Student: The target is a DUF6440 domain-containing protein from Peptoniphilus, possibly just one domain of it. Its sequence is: MFKDKDDKRFIKIFKERAFTESMEILLDTETGVNYLYVGAGYGMGITPLLGPDGKVVVSSQREIENYKERM

The starting design is a 91-residue minibinder: SIREAVETVKKKLEALEKGEATIKDLETLVETLEYMYRANPNDRLASIALGQSKAQLERARREGKVDASRLRIVLRMFLRKQLKKLKAAAS

The predicted pose of the binder on its target:
């Protein structure tokens, strides 16, 4: 089975950029865990994305499939 | 109001950028962002800003100091979008 058009484990589901700063959300399609990337000059880093309750955001399998279909 | 909440977030961001923000400032920031998130729960930036400020508050309580290097960036992007929305609503 070849690859689907883009066989990436991590896909970008959100991005916001201003000047030299950027934020992206990466979805791990194997676990559903969302990661927050924050970039600014030197200080780039990635951490698990925390939701409004302060807990790690984990997408359901259905949500993962929906994101993949939009790509 | 959302305008007053935006002004509060701006003041707290200024304190963070000056290195003068306290744990109490972070507590006020979280309360304000929670209000803004509840007013528009579909706003992804509001969700991110709230989650990141809660994490920073917890870390600051544990460590006794405020390190806002990531939170400043998140808040700047959030505020930029909020100000744009307020200007659009006024036109």
């Amino acid at each position: 089975m070849f690859k689907d058009k883009d066989d990436k484990r991590f896909i970008k589901i959100f991005k916001e950029r201003a000047f030299t700063e950027s934020m992206e959300i990466l979805l791990d399609t194997e676990t559903g865990v969302n990661y927050l990337y924050v970039g600014a000059g030197y200080g780039m880093g990635i951490t698990p994305l925390l939701g409004p309750d302060g807990k790690v955001v984990v997408s359901s399998q259905r949500e993962i499939e929906n994101y993949k279909e939009r790509m | 109001s959302i305008r007053e909440a935006v002004e509060t977030v701006k003041k707290k961001l200024e304190a963070l950028e000056k290195g003068e923000a306290t744990i109490k400032d972070l507590e006020t920031l979280v309360e304000t962002l929670e209000y803004m998130y509840r007013a528009n729960p579909n706003d992804r930036l509001a969700s991110i800003a709230l989650g990141q400020s809660k994490a920073q508050l917890e870390r600051a309580r544990r460590e006794g100091k405020v390190d806002a290097s990531r939170l400043r960036i998140v808040l700047r992007m959030f505020l930029r979008k909020q100000l744009k929305k307020l200007k659009a609503a006024a036109s």

What is the site like?

Tutor: The target's strands present hydrophobic F14, M23, I25, L36 and V38, along with acidic E16 and E21, and a loop carries P52. The binder meets them mainly through helices 3 and 4. Everything said here about structures and binding comes from computation, not measurement. Each step is compared with the parent, the best design so far, and only an improvement replaces it.

Student: What do the binder swaps R70I and M77F do?

Tutor: Predicted binding is stronger, and both enter the parent. On helix 4, I70 gives up arginine's hydrogen bonds to target G45 and T47 but lies against both and V38. F77 keeps methionine's contacts with target E16 and E21 through M23, adding R17 and A18. Broader nonpolar contact may explain the gain, though neither swap is tested alone.

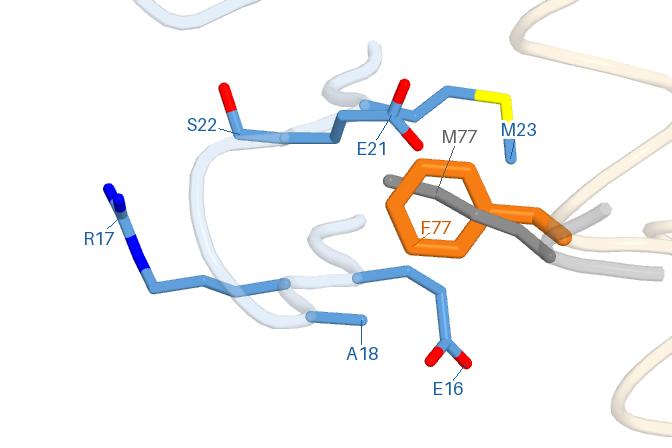
M77F beside target E16 to A18 and E21 to M23, with the old side chain gray, the new one orange and target residues blue. Throughout, dashed lines are the polar contacts of just the one model drawn; some don't hold up in repeat predictions, and the text doesn't count them.

Student: How about K54R with V74W?

Tutor: The calculation strongly disfavors them. R54 preserves the hydrogen bond to the target's P52 backbone. W74 reaches beyond target M23 to L36 and V38, but binder I70 loses V38 and T47, and binder R76 loses its salt bridge to target E21. The bulky indole may crowd its helix 4 neighbors.

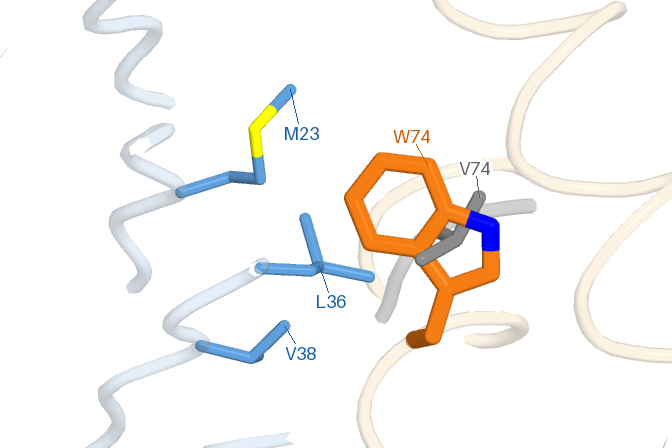
V74W with target M23, L36 and V38.

Student: And K54W, I70Q and I73W?

Tutor: Predicted binding is much weaker. In the parent, K54 bonds to the target loop and both isoleucines touch target V38. The variant has no reliable modelled placement, so its contacts cannot explain the result.

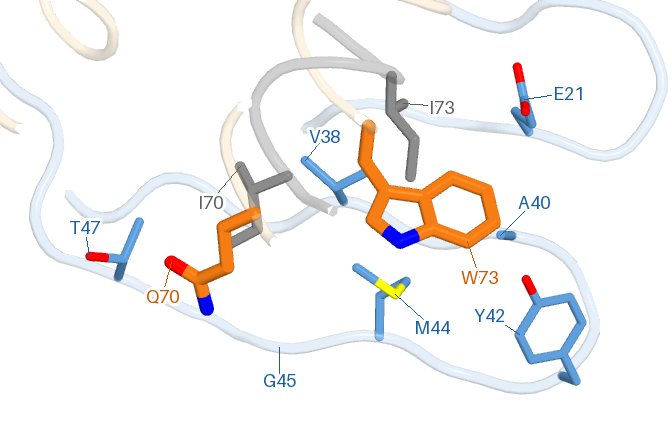
I73W and I70Q near target V38, A40, G45 and T47.

Student: What happens with S47V and K54D?

Tutor: These helix 3 swaps are expected to hurt badly. V47 rests against target G51, which serine only grazes, but D54 loses the hydrogen bond to target P52. Aspartate is short and cannot donate to a backbone carbonyl as lysine can, a plausible cause.

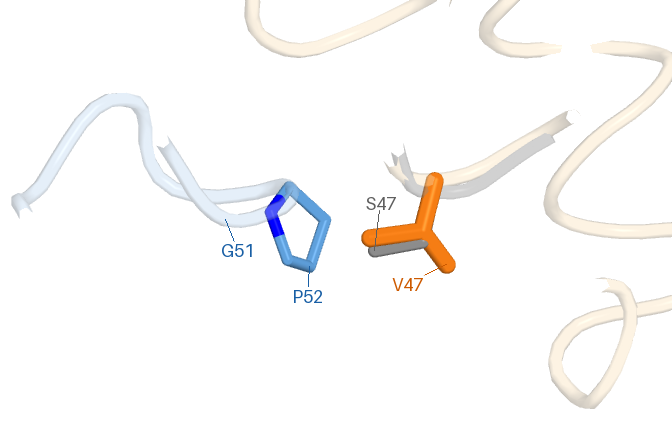
S47V beside target G51 and P52.

Student: What about K54Y, V74W and R76K?

Tutor: They are expected to reduce affinity sharply. The old residues supply the bond to target P52, a contact with M23 and the salt bridge to E21. No dependable arrangement emerges for the new ones, leaving the cause open.

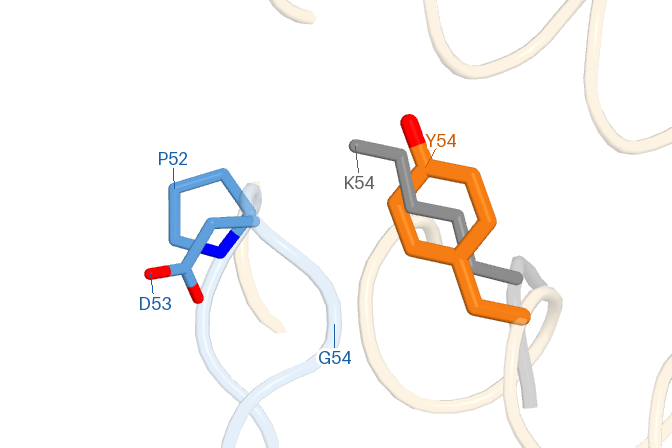
K54Y beside target P52, D53 and G54.

Student: Suppose the step is L45S, G51Y and A55I.

Tutor: It is heavily disfavored by the calculation. In the parent, L45 touches target F14, A55 touches target L50, and binder G51 skims the loop. Larger residues at 51 and 55 might not fit, but the variant's placement is too uncertain to show that.

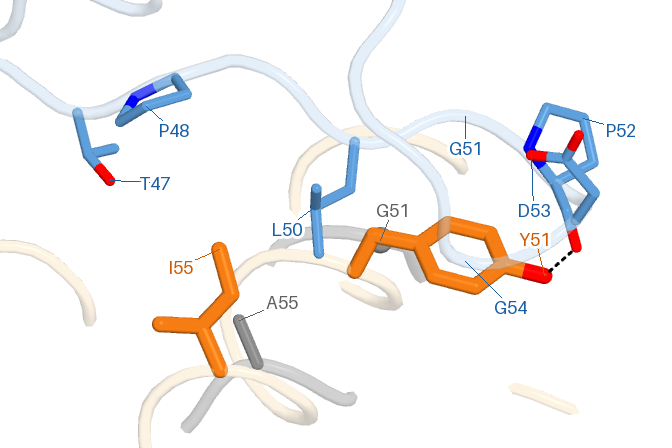
G51Y and A55I near target P48, L50, G51 and P52.

Student: How do R44M, R59A and D67Q fare?

Tutor: Predicted binding is about the same, so the parent stays. M44 retains arginine's contact with target F14 but not I25. Binder positions 59 and 67 have no lasting target contact before or after, which may explain their tolerance.

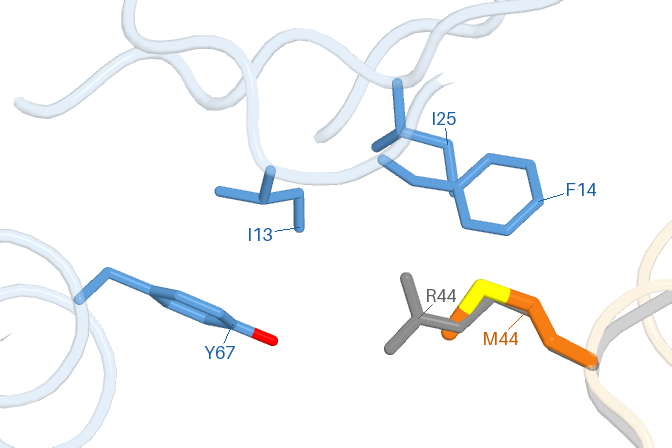
R44M with target F14 and I25.

Student: And K54E, I73E and F77L?

Tutor: Expected affinity falls a long way. E54 bonds to the target backbone at G54 instead of P52. E73 still touches target V38, putting a charge by a hydrophobic side chain, and L77 lacks the ring's reach to target R17 and A18. Binder R76 loses its salt bridge, while binder K81 gains one with target E16. Any of the swaps could contribute.

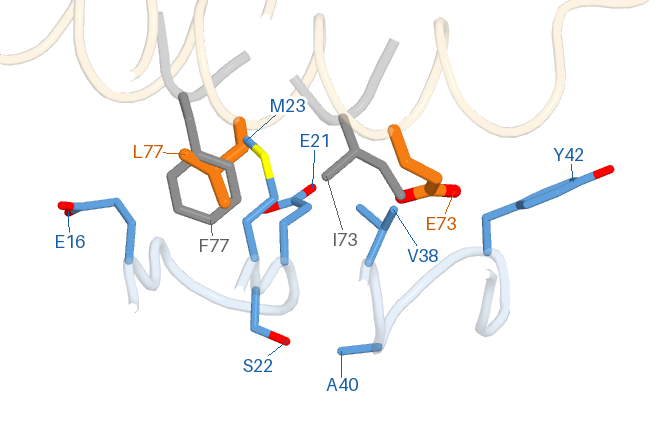
F77L and I73E near target E16, E21, M23 and V38.

Student: What comes of I48L, L50F and R76H?

Tutor: Predicted binding is far weaker. L48 trades target L36 for M23 and I25, while F50 maintains the contact with target P52. H76 replaces the salt bridge to target E21 with a hydrogen bond. Histidine is mostly neutral, so lost charge pairing may matter, as may the shift at 48.

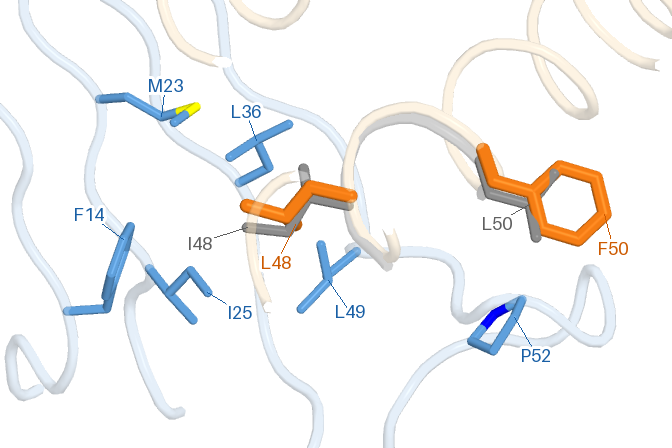
I48L and L50F with target M23, I25, L36, L49 and P52.

Student: What about R44I, A55G and E58A?

Tutor: These are expected to enhance affinity greatly, and all pass into the parent. I44 keeps target F14 and drops I25, G55 only brushes target L50 where alanine sits against it, and position 58 makes no steady contact either way. Binder I48 gains target M23. Perhaps trimming helix 3 lets it settle better, but the contacts do not explain so large a gain or single out a swap.

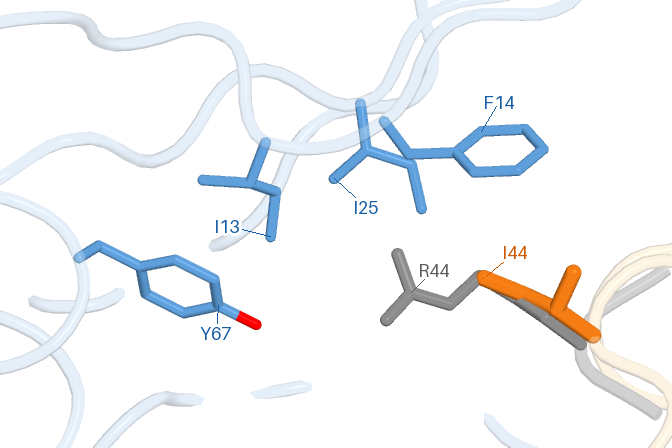
R44I with target F14 and I25.

Student: How about Y37F and R76K?

Tutor: Expected affinity is essentially unchanged, and neither is kept. On helix 2, F37 meets target P52 as tyrosine does, and on helix 4, K76 preserves the salt bridge to target E21. Binder R80 loses its contact with target A18. A ring at 37 and a positive charge at 76 seem sufficient.

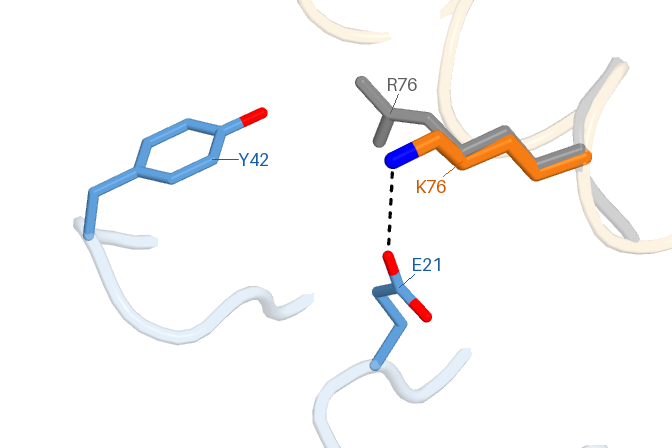
R76K near target E21 and Y42.

Student: And Y37W, I48S and G51T?

Tutor: The calculation disfavors this step by a wide margin. The parent's Y37 touches target P52, its I48 nestles among target M23, L36 and L49, and its G51 skirts the loop. Serine would cover that hydrophobic patch poorly, but there is no trustworthy model of the new contacts.

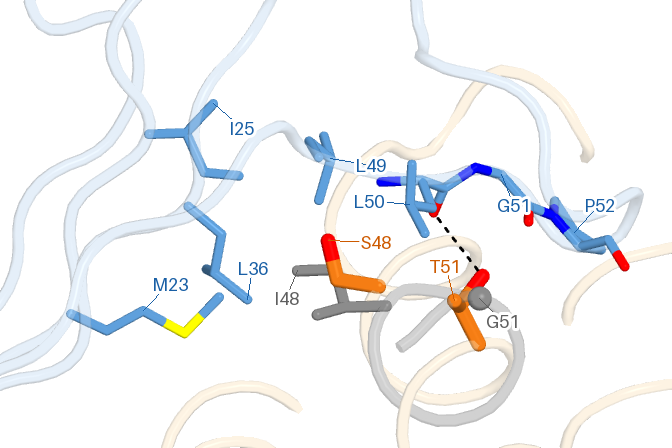
I48S and G51T near target M23, L36, L49 and P52.

Student: What do K54W, F77Y and R80M give?

Tutor: Much weaker predicted binding. Y77 keeps the ring's contacts and adds hydrogen bonds to the target backbone at A18, E21 and S22. However, W54 loses the bond to target P52, and M80 loses arginine's salt bridge to target E21. Binder Q52 also loses its hydrogen bond to the target's P48 backbone. Those losses may outweigh the additions, and tyrosine's own effect is unknown.

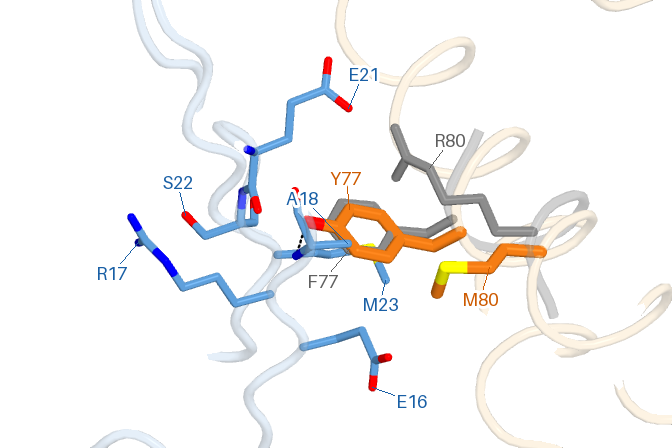
F77Y and R80M with target A18, E21, S22 and M23.

Student: How do I48H and I70G turn out?

Tutor: They are expected to hurt considerably. H48 bonds to the backbone of target L50 but leaves M23. Glycine at 70 gives up isoleucine's contacts with target V38 and G45 through T47, and binder Q52 loses target L36 and P48. A new hydrogen bond probably cannot repay so much lost packing.

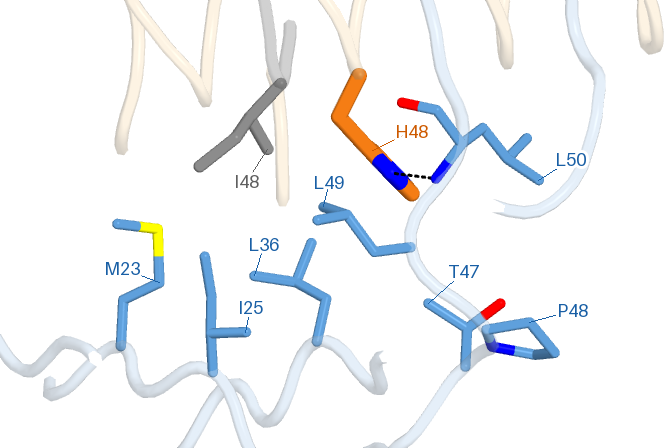
I48H among target M23, L36, L49 and L50.

Student: What about L50M with K54N?

Tutor: Predicted binding is weaker. M50 still touches target P52, and N54 still bonds to its backbone, but lysine's additional contact with target P52 and G54 disappears. Lysine's long chain may therefore matter too, although methionine could share the blame.

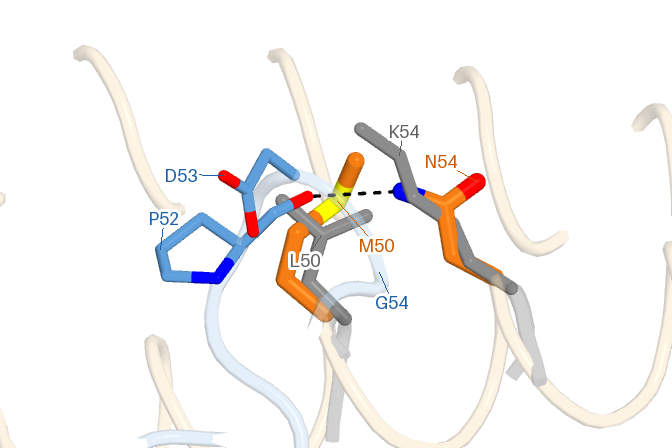
K54N and L50M beside target P52, D53 and G54.

Student: And I48M with G51F?

Tutor: The pair is expected to reduce affinity greatly. M48 shifts from target L36 and L49 toward F14 and I25. F51 presses against target G51 and P52, which glycine only skims, while binder Y37 and L50 both lose P52. The ring may wedge the binder away from the loop.

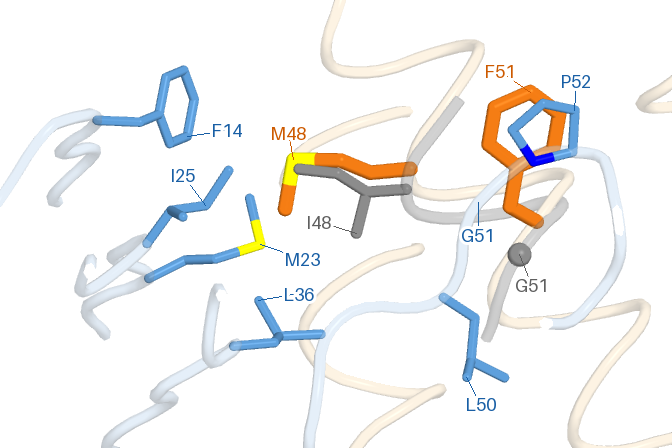
I48M and G51F with target F14, M23, I25, G51 and P52.

Student: What happens with T8I, R59T and I70A?

Tutor: The calculation disfavors them. Binder positions 8 and 59 make no steady target contact in either form. A70 only grazes target V38, whereas isoleucine also covers G45 through T47. Binder I48 loses target M23, and binder Q52 its bond to P48. Shrinking residue 70 is the likeliest cause.

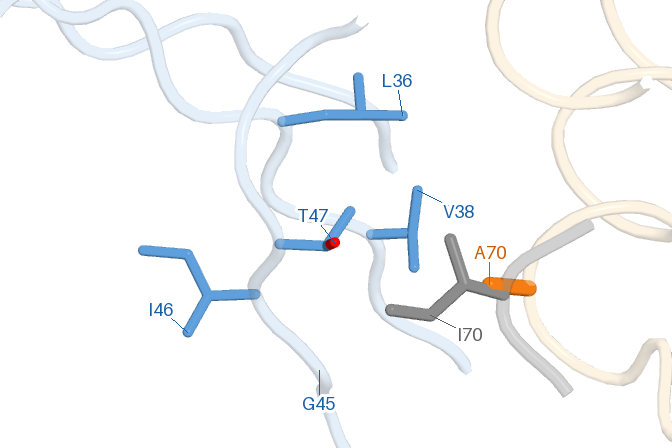
I70A near target V38, G45, I46 and T47.

Student: How about G51N and I73R?

Tutor: Modelled binding weakens markedly. N51 makes fuller contact with target G51, and again binder Y37 and L50 lose target P52. R73 keeps target V38 but exchanges A40 for a backbone hydrogen bond at G43. Crowding at the loop and charge on a nonpolar patch are both plausible costs.

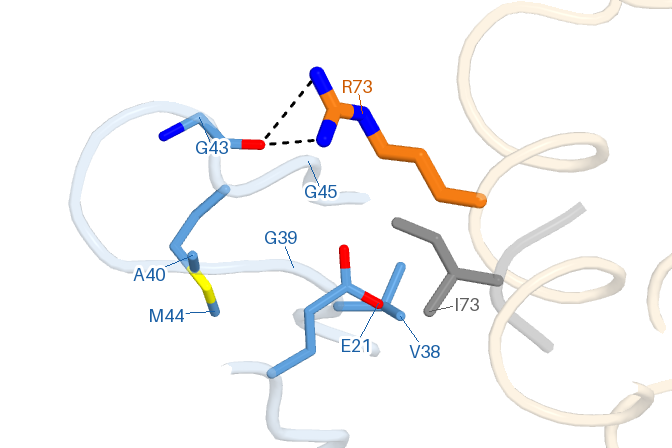
I73R with target V38, A40 and G43.

Student: And G51H, F77V and R80K?

Tutor: They are expected to hurt a great deal. H51 leans on target G51 and P52, and binder Y37 and L50 lose P52, as with phenylalanine or asparagine there. The smaller V77 no longer reaches target E16 and R17. K80 retains the salt bridge to target E21 and adds a bond to the A18 backbone, so the other swaps look more suspect.

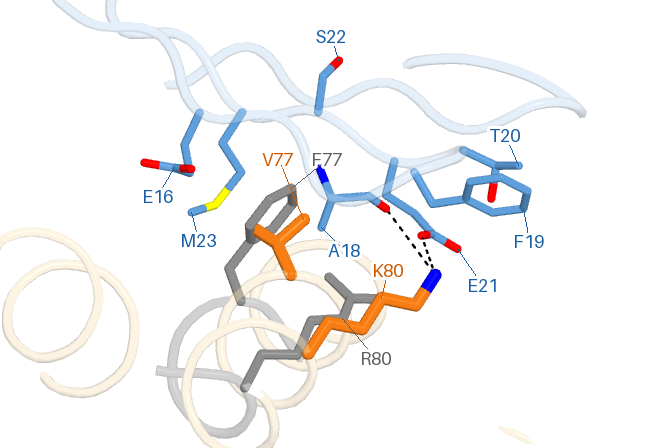
F77V and R80K with target E16, A18, E21 and M23.

Student: Which design comes out best overall?

Tutor: The one carrying R44I, A55G, E58A, R70I and M77F. Its predicted binding is much stronger than the starting design's, and its interface is modelled with confidence. Its sequence is: SIREAVETVKKKLEALEKGEATIKDLETLVETLEYMYRANPNDILASIALGQSKGQLARARREGKVDASILRIVLRFFLRKQLKKLKAAAS

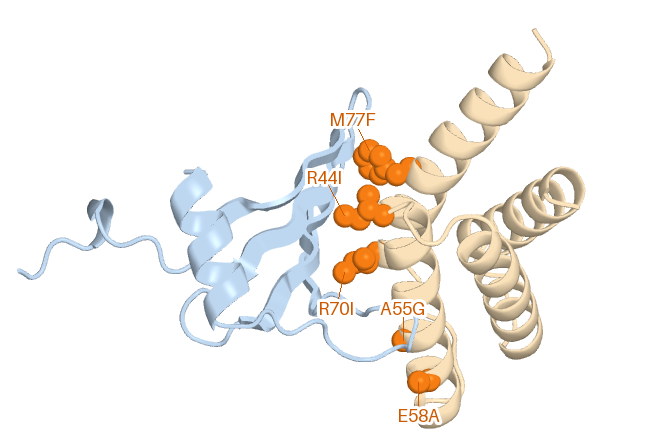
The whole final complex, with the target pale blue, the binder pale orange and side chains that differ from the start as orange spheres.

Student: So what does this target want from a binder?

Tutor: The predictions favor hydrophobic coverage of the strands, though grouped swaps make each position's role an inference. Binder I48 covers target M23, L36 and L49, binder I70 and I73 meet target V38, and an aromatic ring at 77 spans target E16 to A18 and E21 to M23. Binder position 44 reaches target F14 with arginine, methionine or isoleucine. Positive side chains at 76 and 80 pair with target E21.

At the loop, the favored design surrounds target P52 with a ring at binder position 37, leucine at 50 and lysine at 54, which donates a backbone hydrogen bond. It has glycine at 51 and 55, while binder Q52 bonds to the target's P48 backbone.

The calculation disfavors every step that replaces binder K54, G51 or I48. It also argues against shrinking 70 or 77, putting a charge at 73, or placing tryptophan at 74. The predictions favor keeping the strand and loop contacts together over adding new contacts at their expense.